Substitutions in an antibody Fv against Helicobacter acyl carrier protein

The target is acyl carrier protein from Helicobacter: MEIVEKLFQEIGREDVTRDMEDLLEDGIIDSVDVIAFLSAAEKYYNKPISADFIEFDSFSNFANIRAMLDRALQGQ

The starting Fv, numbered sequentially along each chain: VH: QVQLQQPGAELVMPGASVKLSCKASGYTFTDYSMHWVKQRPGEGLEWIGEIDPEDGETNDNQKFKGKATLTVDKSSSTAYMQLSSLTSEDSAVYYCARAEPTWVTTSAMDYWGQGTSVTVSS VL: DIQMTQSPSSLSASLGGKVTITCKASQDIFKLIAWYQHKPGKGPRLLIHYASTLQPGIPSRFSGSGSGRDYSFSISNLEPVDIATYYCLQYLRGFTFGAGTKLELK

All structures and binding effects here are computed, and only experiments could confirm them.

Q: Would the heavy-chain p.Trp103Tyr/light-chain p.Phe30Asn variant outcompete the starting sequence for the target?

A: No, it is predicted to lose. In the parent sequence, heavy-chain Trp103 in CDR-H3 lies against target Leu24, Ile54, Glu55 and Phe56 and hydrogen-bonds to the Ile54 backbone. Light-chain Phe30 in CDR-L1 covers the helical target residues Ile35, Ala36 and Ser39. Both side chains shrink, but the variant cannot be placed reliably and neither substitution can be singled out.

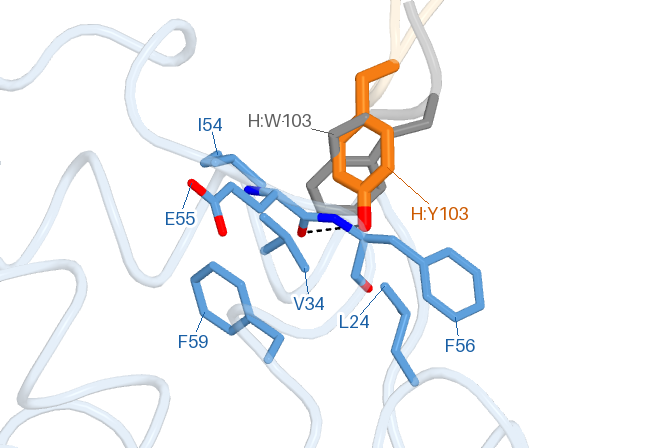
Heavy-chain p.Trp103Tyr, with the old side chain gray, the new one orange, and target residues including Leu24, Ile54 and Phe56 blue. Each close-up shows one of several predicted models, with close polar atoms joined by dashes; the text counts only contacts that most of the models share.

Q: How does heavy-chain p.Trp103Ile rate as a change to binding?

A: Harmful, by prediction. No dependable bound arrangement emerges. Isoleucine is hydrophobic, but probably cannot replace the broad indole ring that spans target Leu24 and Phe56.

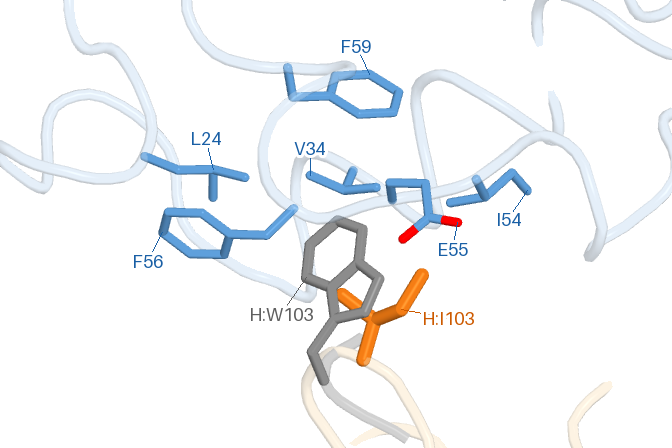
Heavy-chain p.Trp103Ile, laid onto the parent pose beside target Leu24, Ile54 and Phe56.

Q: Following light-chain p.Leu92Ser, how does the variant compare with the parent sequence?

A: It is expected to bind worse. Leu92 in CDR-L3 rests on target Val32 and Ile35. The variant's placement is uncertain, but a small polar serine would cover these aliphatic side chains poorly.

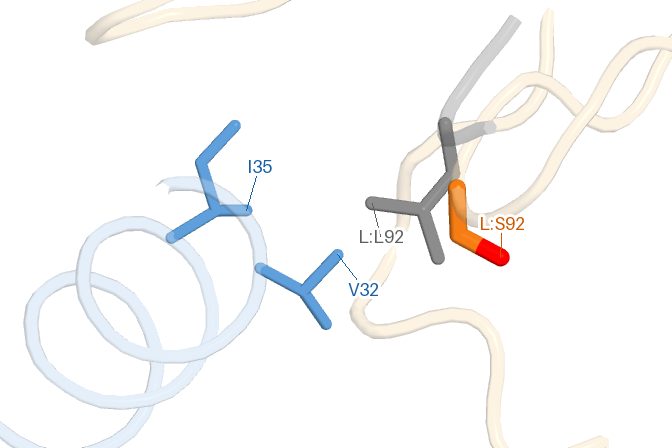
Light-chain p.Leu92Ser beside target Val32 and Ile35.

Q: Does light-chain p.Phe30Leu favour binding or disfavour it?

A: It disfavours predicted binding, and the complex is poorly defined. Leucine stays hydrophobic, so the helix surface at target Ile35, Ala36 and Ser39 may need the flat shape of phenylalanine.

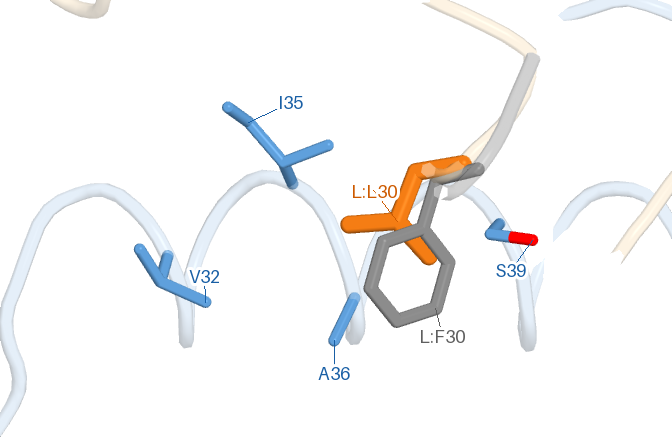
Light-chain p.Phe30Leu beside target Ile35, Ala36 and Ser39.

Q: What happens to affinity when light-chain p.Phe30Tyr/p.Leu92Tyr is introduced?

A: Predicted affinity falls. Both original residues touch target Ile35, where added hydroxyls or bulk may fit badly. Without a trustworthy structure, the cause remains open.

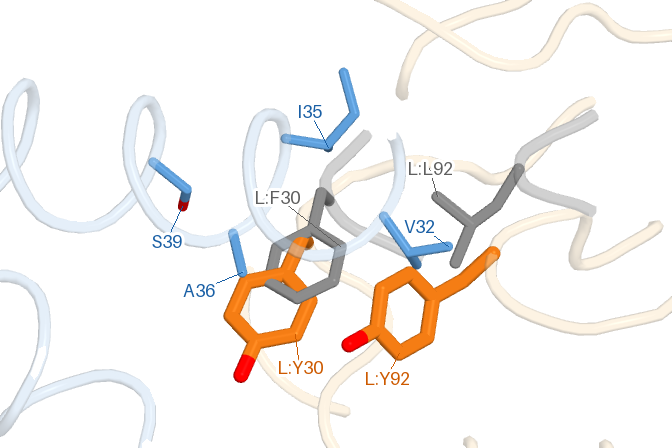
Light-chain p.Phe30Tyr/p.Leu92Tyr beside target Val32, Ile35, Ala36 and Ser39.

Q: Does heavy-chain p.Thr105Ser impair binding?

A: Yes, modelled binding is impaired. Thr105 in CDR-H3 leans on target Ile35. The new contacts are unresolved, but losing a methyl group plausibly weakens that packing.

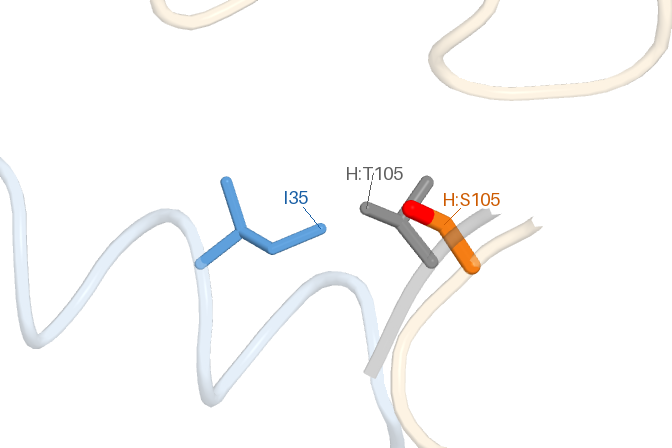
Heavy-chain p.Thr105Ser beside target Ile35.

Q: Would heavy-chain p.Trp103Ser/light-chain p.Leu32Phe outcompete the parent sequence?

A: No, it is expected to lose, and it finds no convincing position on the target. Removing the indole could suffice, given the isoleucine result. The effect of replacing light-chain Leu32, which touches target Ile35, cannot be separated out.

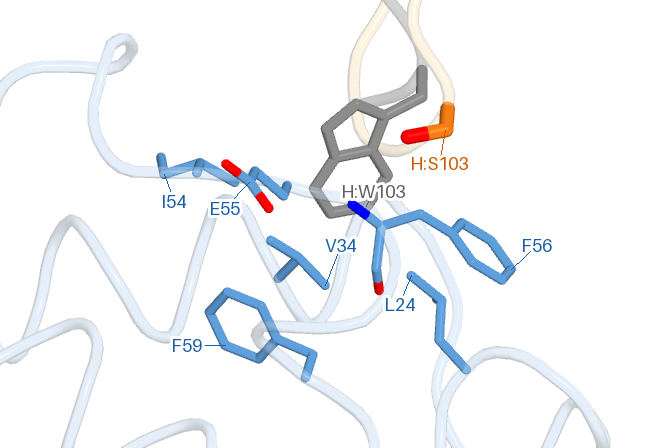
Heavy-chain p.Trp103Ser beside target Leu24, Ile54 and Phe56.

Q: How does heavy-chain p.Thr105Tyr rate as a change to binding?

A: Beneficial, by prediction. Tyrosine meets target Ile35 as threonine does, and its ring may bury more of that nonpolar surface, consistent with the poorer result for serine. The substitution joins the parent sequence.

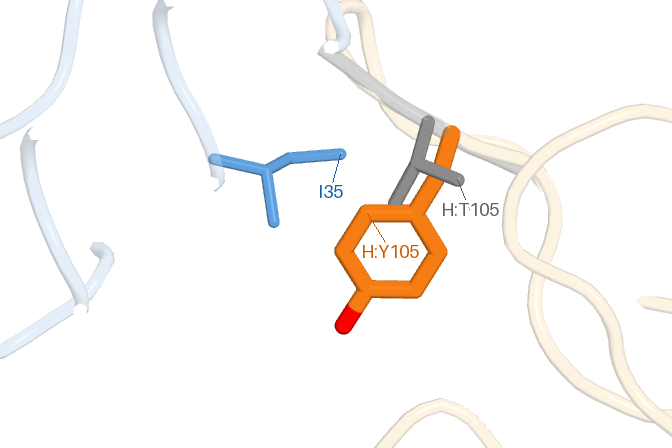
Heavy-chain p.Thr105Tyr beside target Ile35.

Q: Following heavy-chain p.Tyr105Lys/light-chain p.Arg93Asn, how does binding compare with the parent sequence?

A: It is predicted to be worse. Lysine replaces the ring beside target Ile35 with a flexible, charged chain, while asparagine replaces an arginine that grazes target Asp30 and Val32. Either could matter, and no reliable structure is available.

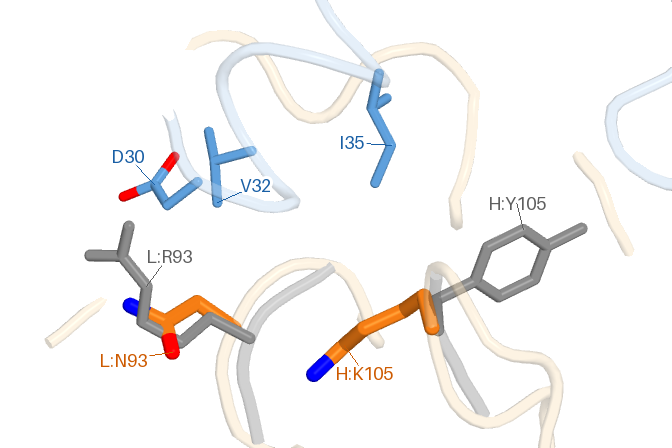
Heavy-chain p.Tyr105Lys/light-chain p.Arg93Asn beside target Asp30, Val32 and Ile35.

Q: Does light-chain p.Leu32Tyr favour binding or disfavour it?

A: It strongly favours predicted binding. This CDR-L1 position still contacts target Ile35. Elsewhere, heavy-chain Tyr105 gains a hydrogen bond to target Asp52, and light-chain Arg93 settles against target Val32, suggesting that the larger side chain helps seat neighbouring loops. This variant becomes the parent sequence.

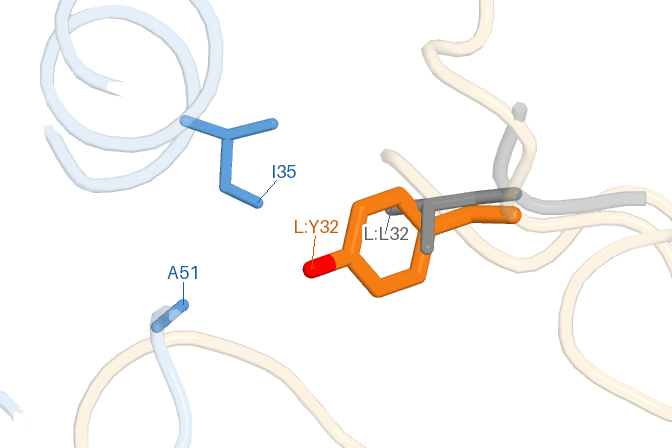
Light-chain p.Leu32Tyr beside target Ile35 and Ala51.

Q: What happens to affinity when heavy-chain p.Val104Pro/p.Thr106Pro is introduced?

A: Computed affinity rises greatly. Val104 touches target Ile35 and hydrogen-bonds through its backbone to target Ser31, whereas Pro104 lies against target Leu38 and Ile54. Heavy-chain position 106 goes from no lasting contact to brushing target Ile35.

Heavy-chain Tyr105 now packs against both Ile35 and Leu38 of the target, and its hydrogen bond moves from target Asp52 to the Ile49 backbone. Heavy-chain Trp103 gives up a contact with target Val34 and its hydrogen bond to target Ile54. Proline restricts the backbone, so the pair may hold CDR-H3 in a shape that outweighs these losses, though neither is tested alone. Both are carried forward.

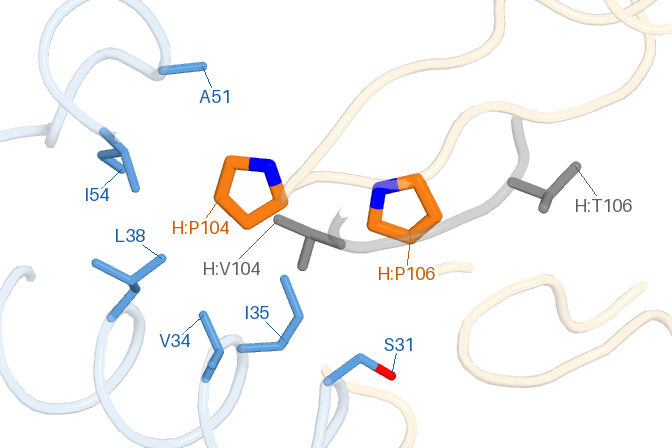
Heavy-chain p.Val104Pro/p.Thr106Pro beside target Ser31, Ile35, Leu38 and Ile54.

Q: Does heavy-chain p.Tyr105Asn impair binding?

A: Yes, predicted binding is impaired. Tyr105 sits among target Ile35, Leu38, Ala51 and Ile54 while bonding to the Ile49 backbone. Asparagine only skims target Ile35 and Ala51, and heavy-chain Pro104 loses target Leu38. The amide seems too short and polar for this patch.

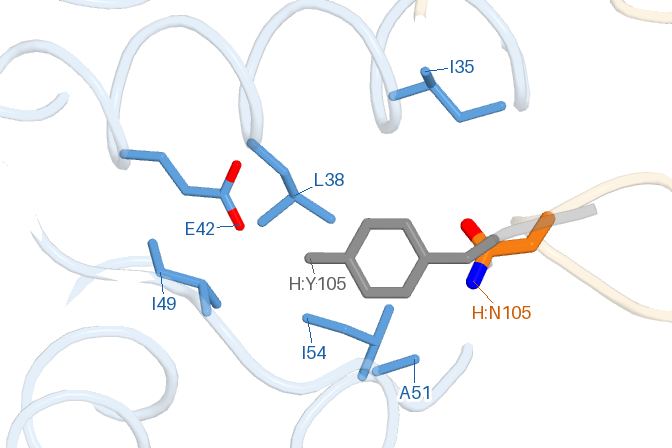
Heavy-chain p.Tyr105Asn beside target Ile35, Leu38, Ile49, Ala51 and Ile54.

Q: Would light-chain p.Leu92Tyr outcompete the parent sequence?

A: No, it is predicted to lose heavily. Tyrosine keeps leucine's contacts with target Val32 and Ile35 and adds a hydrogen bond to the Val32 backbone, while heavy-chain Trp103 and Pro106 gain packing. However, heavy-chain Tyr105 and light-chain Phe30 lose target Ile35, and light-chain Arg93 loses the salt bridge it makes to target Asp30 in the parent sequence. The extra bulk may unsettle more than it adds.

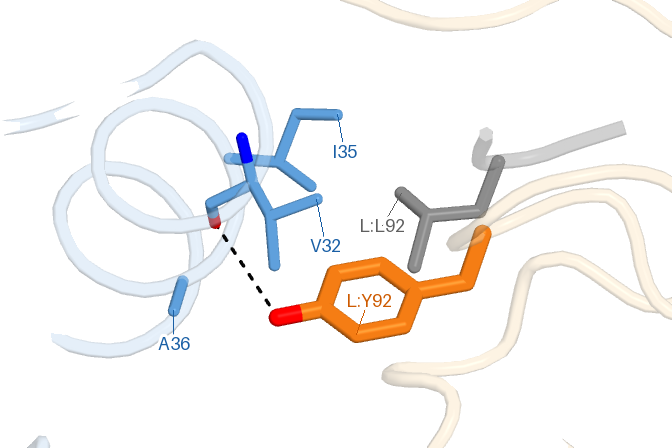
Light-chain p.Leu92Tyr beside target Val32, Ile35 and Ala36.

Q: How does light-chain p.Phe30Trp/p.Arg93Tyr rate as a change to binding?

A: Very harmful, by prediction. Trp30 keeps target Ala36 and Ser39 and reaches target Ile11 and Ala40, but leaves Ile35. Tyr93 still touches target Val32 but has no charge to pair with target Asp30. Heavy-chain Trp103 and Tyr105 lose target Leu24 and Ile35, respectively, although heavy-chain Pro106 moves onto Ile35. Lost charge and displaced packing may both contribute.

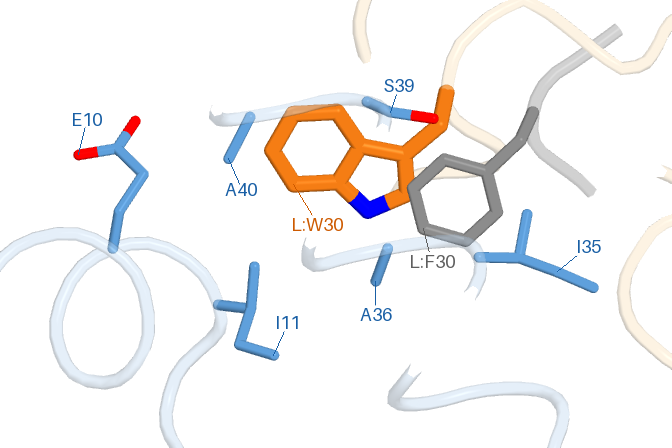
Light-chain p.Phe30Trp beside target Ile11, Ile35, Ala36, Ser39 and Ala40.

Q: Following heavy-chain p.Trp103Ser/p.Tyr105Phe, how does binding compare with the parent sequence?

A: It is modelled as far worse. Ser103 makes no stable contact where tryptophan covered a broad surface. Phe105 retains target Ile35, Ala51 and Ile54 but loses Leu38 and, lacking a hydroxyl, the bond to Ile49. The Fv shifts, and heavy-chain Pro104 leaves target Leu38 and Ile54 as heavy-chain Pro106 meets target Ile35. Each substitution's share is unknown.

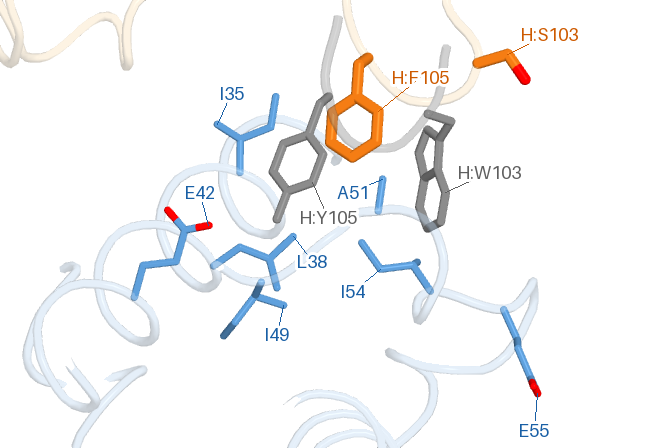
Heavy-chain p.Trp103Ser/p.Tyr105Phe beside target Ile35, Leu38, Ile49, Ile54 and Glu55.

Q: Does light-chain p.Tyr32Arg/p.Arg93Gln favour binding or disfavour it?

A: It disfavours predicted binding. Arg32 scarcely reaches target Ile35, against which tyrosine rests, and neutral Gln93 keeps target Val32 but forfeits the salt bridge to target Asp30. Closer packing of heavy-chain Pro106 on target Ile35 apparently does not compensate.

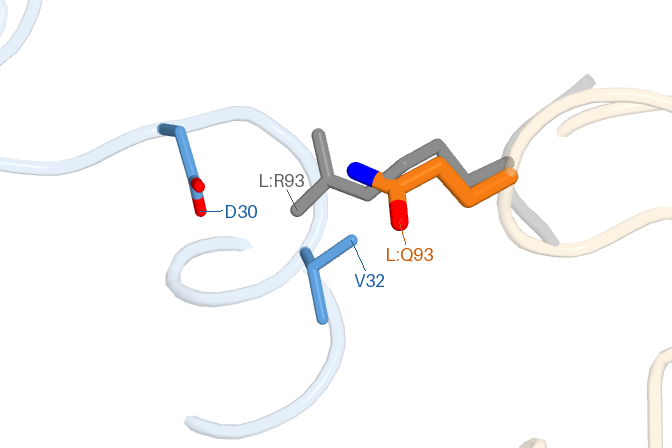
Light-chain p.Arg93Gln beside target Asp30 and Val32.

The best design carries heavy-chain p.Val104Pro/p.Thr105Tyr/p.Thr106Pro and light-chain p.Leu32Tyr. Its interface is confidently modelled, and it is predicted to bind far better than the starting Fv.

Its sequence is: VH: QVQLQQPGAELVMPGASVKLSCKASGYTFTDYSMHWVKQRPGEGLEWIGEIDPEDGETNDNQKFKGKATLTVDKSSSTAYMQLSSLTSEDSAVYYCARAEPTWPYPSAMDYWGQGTSVTVSS VL: DIQMTQSPSSLSASLGGKVTITCKASQDIFKYIAWYQHKPGKGPRLLIHYASTLQPGIPSRFSGSGSGRDYSFSISNLEPVDIATYYCLQYLRGFTFGAGTKLELK

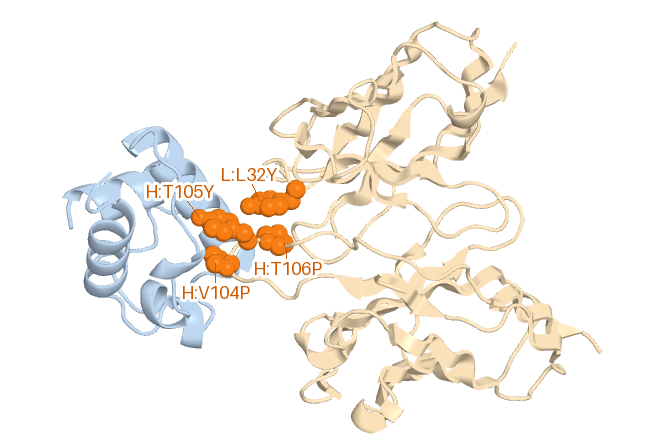
The final complex, with the target pale blue, the Fv pale orange and the substituted side chains as orange spheres.

The predictions favour a binder that closely surrounds target Ile35 and extends across the nonpolar surface toward target Ile54 and Phe56. On the heavy chain, this means a broad tryptophan at 103, a tyrosine at 105 that both packs and bonds to the target Ile49 backbone, and the proline pair at 104 and 106. On the light chain, it means phenylalanine at 30, tyrosine at 32, leucine at 92, and a positive arginine at 93 facing target Asp30, although that arginine is never varied alone.

The predictions disfavour smaller side chains at heavy-chain 103 and 105 or light-chain 30, and either serine or tyrosine at light-chain 92. They also count against added bulk that wins local contacts while pulling neighbours off target Ile35 or breaking the salt bridge.